# Fitting an antibody to a DUF2024 protein

The surface covered by this antibody Fv combined a patch of beta strands with a neighboring loop of charged and aromatic side chains. It belonged to a DUF2024 domain-containing protein from Nitrospirota. All structures and shifts in binding described here came from computation, not experiment.

Target sequence: METVKVFDTWVEVPGRTLHFDVMTGDETTALKLANEHVAALGHRAVTVTAQECRFCHAEPLVMFSEQQQAEFRRSGGFIVSLPA

Starting antibody: VH: QVQLVQSGAEVKKPGASVKVSCKASGYTSTSLYIHWVRQAPGQGLEWMGRISLYYGFIKYAPRLQDRVTMTRDTSTSTVYMELSSLRSEDTAVYYCARLQNNEKDYWGQGTTVTVSS VL: DVVMTQSPLSLPVTLGQPASISCKSSQSLLDSKGNSLLNWFQQRPGQSPRRLIYEASNRLSGVPDRFSGSGSGTDFTLKISRVEAEDVGVYYCMQNEHDVLTFGQGTRLEIK

Predicted complex (target, then binder):
């Protein structure tokens, strides 16, 4: 059964802090997707970190929506935007 | 500021069930994972399981998995732990806690459950 | 389940003296990056537990520097360099490398 980990991501951008989860299998992919997400929001040259939630163990991919599963297959993971 | 507030003390008879609530306030994040830990009088800490408030993902301690049920209500930011088929050894203080990596931990005040015949 | 074994279980200490608590795990707590996912908690009388140390050796914010953790893999130690009256309580190790989180039995620290 394919599983994903939760990477908790906090990014400082001008005027605010972004907070989102990256659902993927490894830190390298988590950083790639986090950087792509931040860039898509119009922010470049910012420091992006992604920290695996060590108290949030791996979850089965099938627990997520079909759209999220398709994103996983396409890009190796997906973003969950969190309320400000 | 994050706070976890638990429901009040309960007295139960053997064979009954108890449901303890843990309401999170001051959170705006959907990645909140709440752990349940209990402590019998004079005894150590026992992890019972965890639940994700937003995602609803659950892991139970194997020793309790047949008797424990965890649920959540995202609209009130509340998680619940229900323990069935109570025995005298289930007498304990039940804590909910938010534990994450190197971040500040938040603990509920504890809920005393007494199981007496 | 990973078994966490603490020693000693009871630790009377003279005020101002050092204290040392051992914790051994039945399985390695190393993650893929070489970190040992071992935590130390303090529970003062009548209070909820409080985490002091994460990843074997790192203090959480606000934890006095007289507390230090060491060790890797399966063998870990919590040290208090100079015990103060407020350090009375029970100390637990706990691992979060494996799915099922497990605590040690606890070490009761008392001033003698």
């Amino acid at each position: 059964m394919e599983t994903v980990k939760v990477f908790d991501t906090w990014v400082e951008v001008p005027g605010r802090t972004l907070h989102f989860d990256v659902m993927t299998g490894d830190e390298t992919t988590a950083l790639k997707l986090a950087n792509e997400h931040v860039a898509a929001l119009g922010h470049r040259a910012v420091t992006v970190t992604a920290q695996e939630c060590r108290f949030c163990h791996a979850e089965p991919l099938v627990m997520f929506s079909e759209q999220q599963q398709a994103e996983f297959r396409r890009s190796g993971g997906f973003i969950v935007s969190l309320p400000a | 500021q994050v706070q976890l507030v638990q429901s009040g003390a309960e007295v139960k008879k053997p064979g009954a069930s108890v449901k303890v609530s843990c309401k999170a306030s001051g959170y705006t994040s959907t990645s909140l994972y709440i752990h349940w830990v209990r402590q019998a009088p004079g005894q150590g800490l026992e992890w019972m399981g965890r639940i994700s408030l937003y995602y609803g993902f659950i892991k139970y301690a194997p020793r309790l998995q047949d008797r424990v049920t965890m649920t959540r209500d995202t609209s009130t930011s509340t998680v619940y732990m229900e323990l069935s088929s109570l025995r005298s050894e289930d007498t304990a203080v039940y804590y909910c806690a938010r534990l994450q990596n190197n971040e500040k931990d938040y603990w509920g005040q504890g809920t005393t459950v007494t199981v007496s015949s | 389940d990973v078994v966490m074994t603490q020693s000693p279980l009871s630790l009377p200490v003279t005020l101002g003296q050092p204290a040392s608590i051992s914790c051994k795990s039945s399985q390695s707590l190393l993650d893929s990056k070489g970190n040992s996912l071992l935590n130390w908690f303090q529970q003062r009388p009548g209070q909820s537990p409080r985490r002091l140390i994460y990843e074997a050796s790192n203090r959480l914010s606000g934890v006095p520097d007289r507390f230090s953790g060491s060790g890797s893999g399966t063998d870990f130690t919590l040290k208090i360099s100079r015990v103060e009256a407020e350090d009375v309580g029970v100390y637990y190790c706990m691992q979060n490398e494996h799915d099922v989180l497990t605590f040690g039995q606890g070490t009761r620290l008392e001033i003698k």

Numbering runs sequentially along each chain. Antibody residues are marked VH or VL, and unmarked residues belong to the target. Each round mutated the incumbent, the best design so far.

## Round 1

VH R50L, VH F57L and VL N96W came first. VH Arg50 had formed a salt bridge with Glu59, VH Phe57 had rested against Glu59, Met63 and Phe64, and VL Asn96 had contacted Arg54 and Phe55. Predicted affinity was far lower. No reliable binding geometry emerged, leaving the cause unclear.

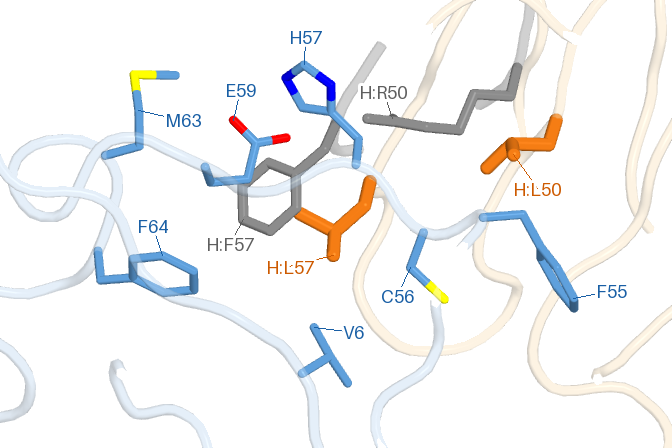
VH F57L and R50L near Glu59, Met63 and Phe64, with old side chains gray, new ones orange and target residues blue. Only one of the repeated predictions is pictured each time, with dashes for its possible hydrogen bonds; only those that persist from model to model count as bonds in the text.

## Round 2

VH R50I and VL N96D revisited two of those positions, joined by VL H98L, where the backbone had hydrogen-bonded to His57. The variant underperformed badly in silico. Its placement was uncertain, though isoleucine could not have kept the Glu59 salt bridge.

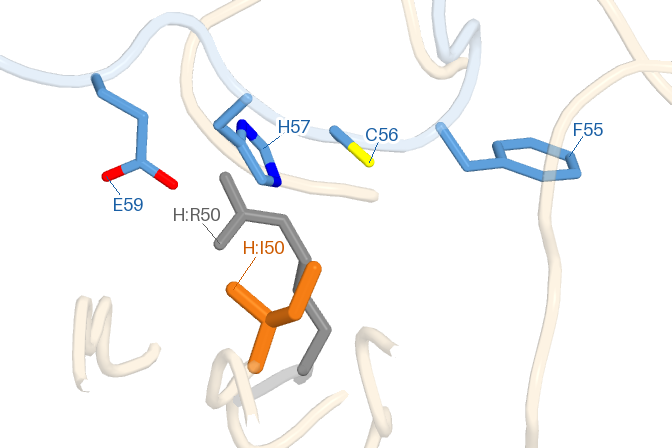
VH R50I beside His57 and Glu59.

## Round 3

VH Q100P replaced a hydrogen-bond partner of Asp8, VH N102Y a residue grazing Gln51, and VL S36N one without lasting target contact. The set was computed to be strongly unfavorable. The tyrosine lay against Gln51 and the proline brushed Phe55, while VL Leu37 left Arg54. A looser hold on that arginine may have contributed.

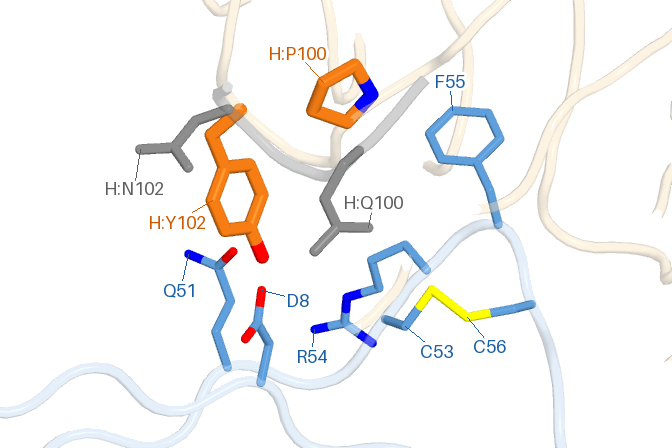
VH Q100P and N102Y with Asp8, Gln51 and Phe55.

## Round 4

VH R50A and F57R changed both neighbors of Glu59 from round 1, and VL D99H changed a residue lying against His57. Together they were expected to reduce affinity. The histidine kept the His57 contact, but the alanine made no stable contact, and the new arginine met Glu59 without a salt bridge. Relocating the positive charge apparently did not replace the original pairing.

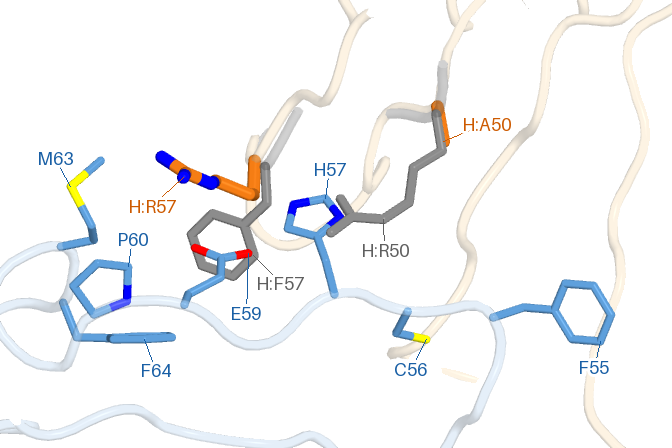
VH F57R and R50A around Glu59, Met63 and Phe64.

## Round 5

VH L99W, VH N101W and VL H98G altered residues facing the target loop: the first had touched Phe55, the second Gln51, Glu52 and Arg54, and the third His57. Predicted affinity fell steeply. The complex could not be modelled with confidence, perhaps because the tryptophans crowded the loop.

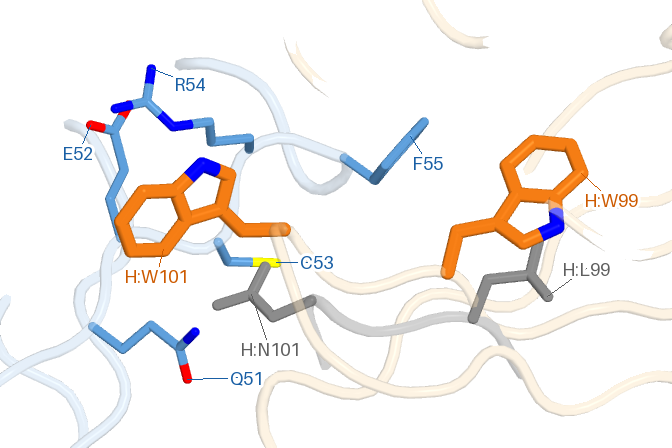
VH N101W and L99W alongside Gln51 through Phe55.

## Round 6

VH Y55V, F57V and L99F redistributed the aromatic rings. VH Tyr55 had hydrogen-bonded to Asp21 and touched Val80, VH Phe57 had covered Glu59, Met63 and Phe64, and VH Leu99 had met Phe55. This variant outperformed the starting design in silico and became the incumbent.

VH Val55 nestled against Met23, Phe64 and Val80, VH Val57 against Glu59 and Phe64, and VH Phe99 against Phe55. VH Thr30 also gained hydrogen bonds to Asp21. Compact valines plausibly suited the largely nonpolar patch, and phenylalanine its aromatic partner, but no mutation was tested alone.

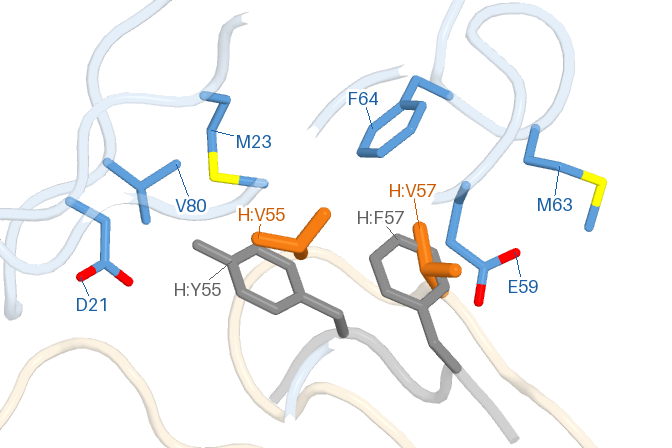
VH Y55V and F57V near Met23, Glu59, Phe64 and Val80.

## Round 7

VH T30I replaced the threonine bonded to Asp21, while VH V55Y reverted the valine on the nonpolar patch. The pair was computed to be unfavorable. Tyrosine regained its Asp21 bond, but isoleucine touched His19 instead, and VH Val57 lost Phe64. Both the missing threonine hydroxyl and the bulkier ring could have mattered.

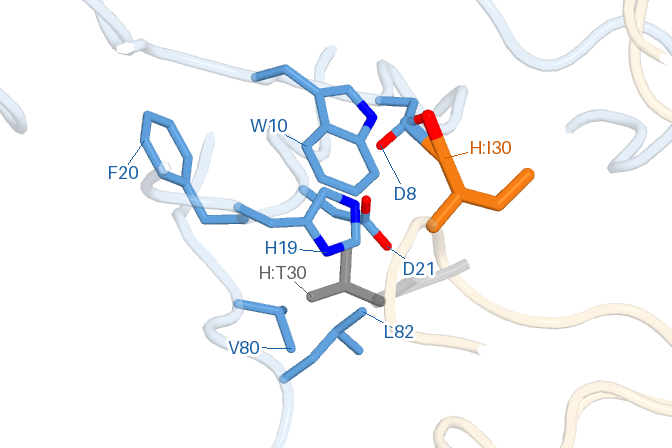
VH T30I with His19, Asp21 and Leu82.

## Round 8

VL N96H, D99E and V100L all fell in CDR-L3. VL Asn96 had engaged Arg54, Phe55 and His57, VL Asp99 had sat near the similarly charged Glu59, and VL Val100 had lacked a steady partner. Predicted affinity was lower. The glutamate reached His57, and the histidine leaned on Arg54 without bonding to its backbone. VH His35 also lost a hydrogen bond to the Phe55 backbone, suggesting a disturbed fit around the loop.

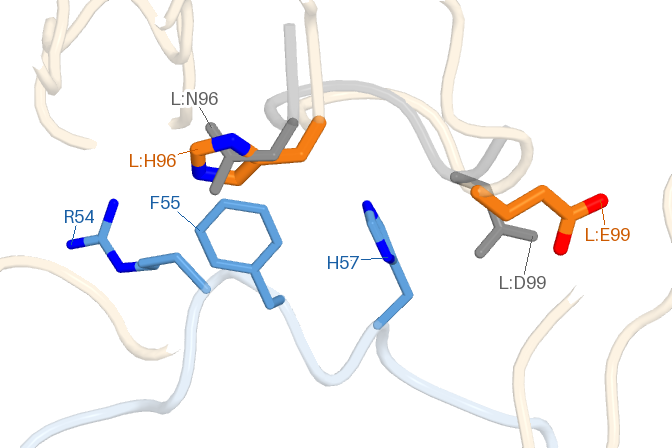
VL N96H and D99E beside Arg54, Phe55 and His57.

## Round 9

VL N96H and V100L changed the same loop-binding asparagine and noncontacting valine, this time leaving VL Asp99 alone. The design underperformed the incumbent by a wide margin in silico. The histidine kept the Arg54 backbone bond, but VH His35 lost both bonding and packing with Phe55. The milder loss in round 8 suggested that VL D99E had helped there.

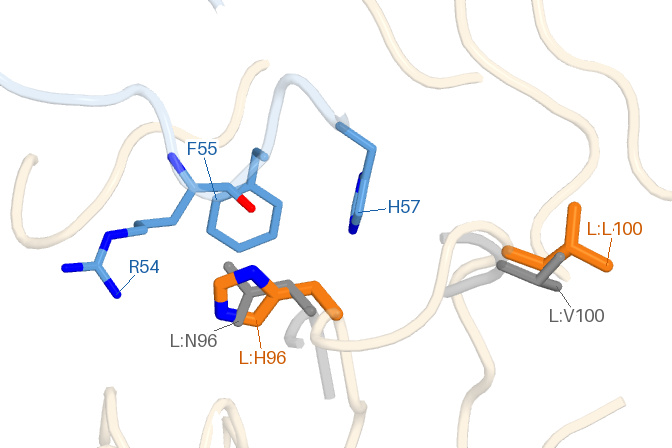
VL N96H and V100L with Arg54, Phe55 and His57.

## Round 10

VH S31T changed a hydrogen-bond partner of Asp21, VH R50E the arginine paired with Glu59, and VL D99Y the aspartate near Glu59. The combination was expected to reduce affinity. The threonine added contacts with Asp8 and Cys53, and both other new residues engaged His57. Those gains probably could not offset trading a salt bridge for an acid near Glu59.

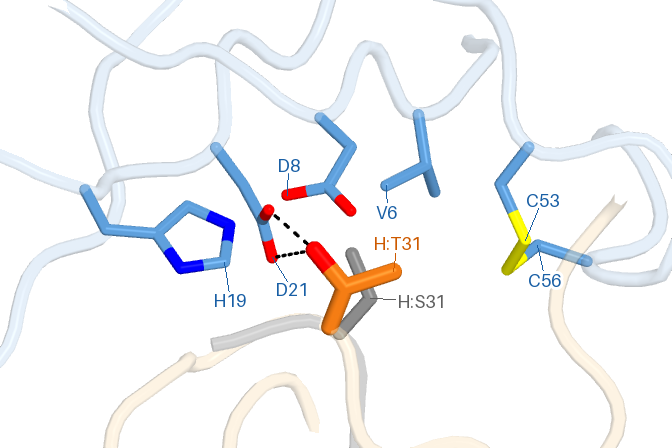
VH S31T among Asp8, Asp21 and Cys53.

## Round 11

VH T28Q and VL H98Q altered residues whose backbones bonded to His19 and His57, respectively, and VH V55L enlarged the valine touching Met23, Phe64 and Val80. Predicted affinity dropped. Both backbone bonds survived, but leucine missed Phe64 and VH His35 lost its Phe55 contacts. As in round 7, valine seemed the closer fit.

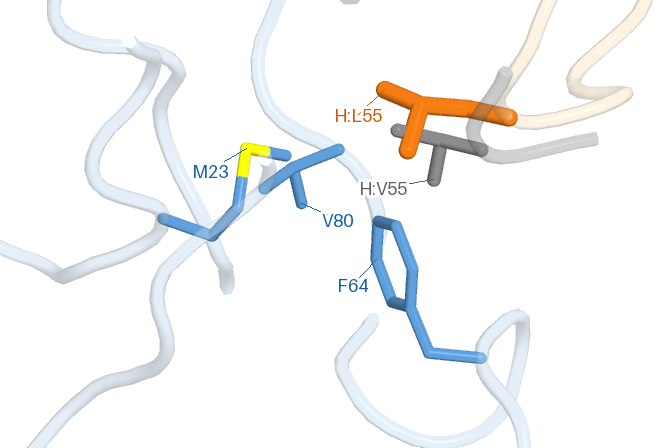
VH V55L near Met23, Phe64 and Val80.

## Round 12

VH Q100P replaced the glutamine bonded to Asp8, VL N35D an asparagine with no regular contact, and VL N96H the one engaging Arg54, Phe55 and His57. The trio was computed to be favorable and was carried forward.

VL Asp35 formed a salt bridge with Arg54, VL His96 lay against Arg54 and Phe55, and the proline skimmed Phe55. CDR-H1 contacts also shifted: VH Tyr27 met His19 and Pro83, VH Ser29 bonded to Asp8, and VH Thr30 let go of Asp21. Since the other two mutations had appeared in losing designs, the new charge pair was a likely but unproven explanation.

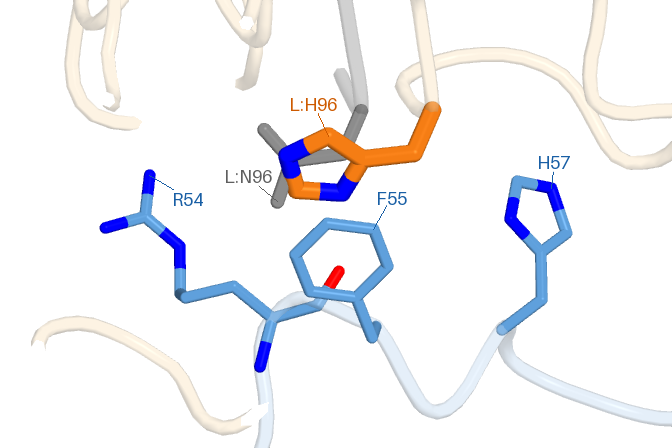
VL N96H next to Arg54, Phe55 and His57.

## Round 13

VH T30L replaced a threonine now touching Asp8, Gln51 and Cys53. VL D31N neutralized a salt-bridge partner of Arg54, and VL H98R changed a residue just reaching His57. Predicted affinity was much lower. Leucine only grazed Leu82, and neither new VL residue held a contact. Losing the charge pair and unsettling CDR-H1 probably both hurt.

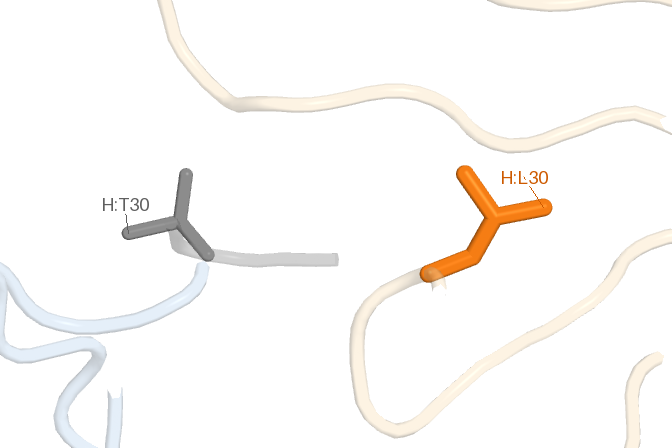
VH T30L, with the old binder overlaid on the new pose and no target residue near enough to draw.

## Round 14

VH Y27L replaced a ring resting on His19, Leu82 and Pro83, while VL E55Q neutralized another salt-bridge partner of Arg54. The pair was expected to reduce affinity sharply. Only glancing contacts remained, leucine with Leu82 and glutamine with Arg54, implying that the ring, the charge or both had mattered.

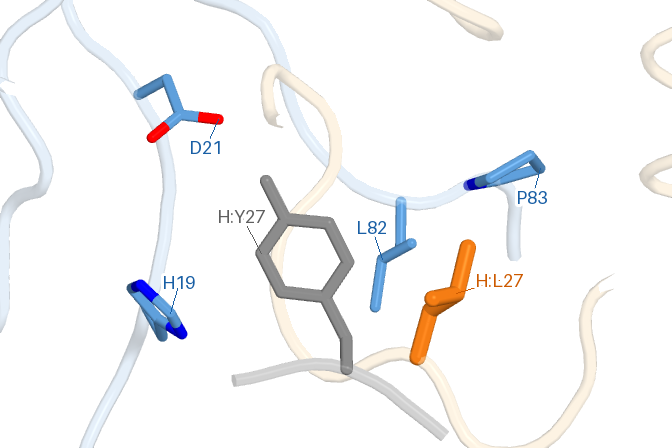
VH Y27L near His19, Leu82 and Pro83.

## Round 15

VL S36N changed a residue without steady target contact, and VL D99E lengthened the acid near Glu59. The variant outperformed the incumbent in silico and replaced it. The asparagine found no partner, while the glutamate reached His57 despite remaining near Glu59. Its extra reach may have helped, consistent with rounds 8 and 9.

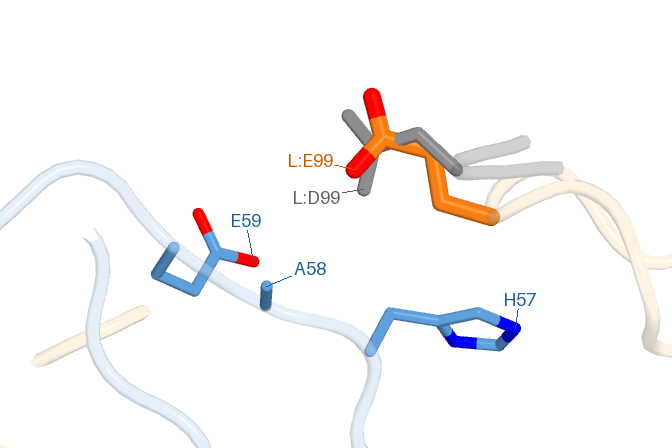
VL D99E beside His57, Ala58 and Glu59.

## What the predictions favored

The round 15 design was the best overall, with far higher predicted affinity than the start. It carried VH Y55V, F57V, L99F and Q100P, plus VL N35D, S36N, N96H and D99E.

Final antibody: VH: QVQLVQSGAEVKKPGASVKVSCKASGYTSTSLYIHWVRQAPGQGLEWMGRISLYVGVIKYAPRLQDRVTMTRDTSTSTVYMELSSLRSEDTAVYYCARFPNNEKDYWGQGTTVTVSS VL: DVVMTQSPLSLPVTLGQPASISCKSSQSLLDSKGDNLLNWFQQRPGQSPRRLIYEASNRLSGVPDRFSGSGSGTDFTLKISRVEAEDVGVYYCMQHEHEVLTFGQGTRLEIK

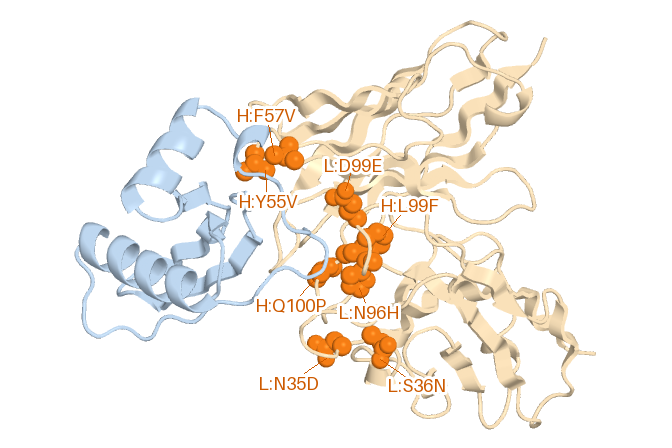
The final complex, with the target pale blue, the antibody pale orange and mutated side chains as orange spheres.

The predictions favored a close hold on the target loop. Acids at VL 31, 35 and 55 surrounded Arg54, VH Asn101 bonded to the loop backbone, and VH Phe99 joined VL Met94, VL His96 and VL Leu101 around Phe55. Further along, VL Glu99 met His57 and VH Arg50 paired with Glu59. Elsewhere, the preferred design put compact nonpolar residues at VH 55 and 57, an aromatic ring at VH 27, and small polar residues at VH 29 and 30 near Asp8.

Because mutations came in groups, individual preferences remained inferences. Still, the predictions argued against replacing VH Arg50, neutralizing the acids around Arg54, enlarging VH Val55, putting larger hydrophobic residues at VH 30, or introducing tryptophan against the loop.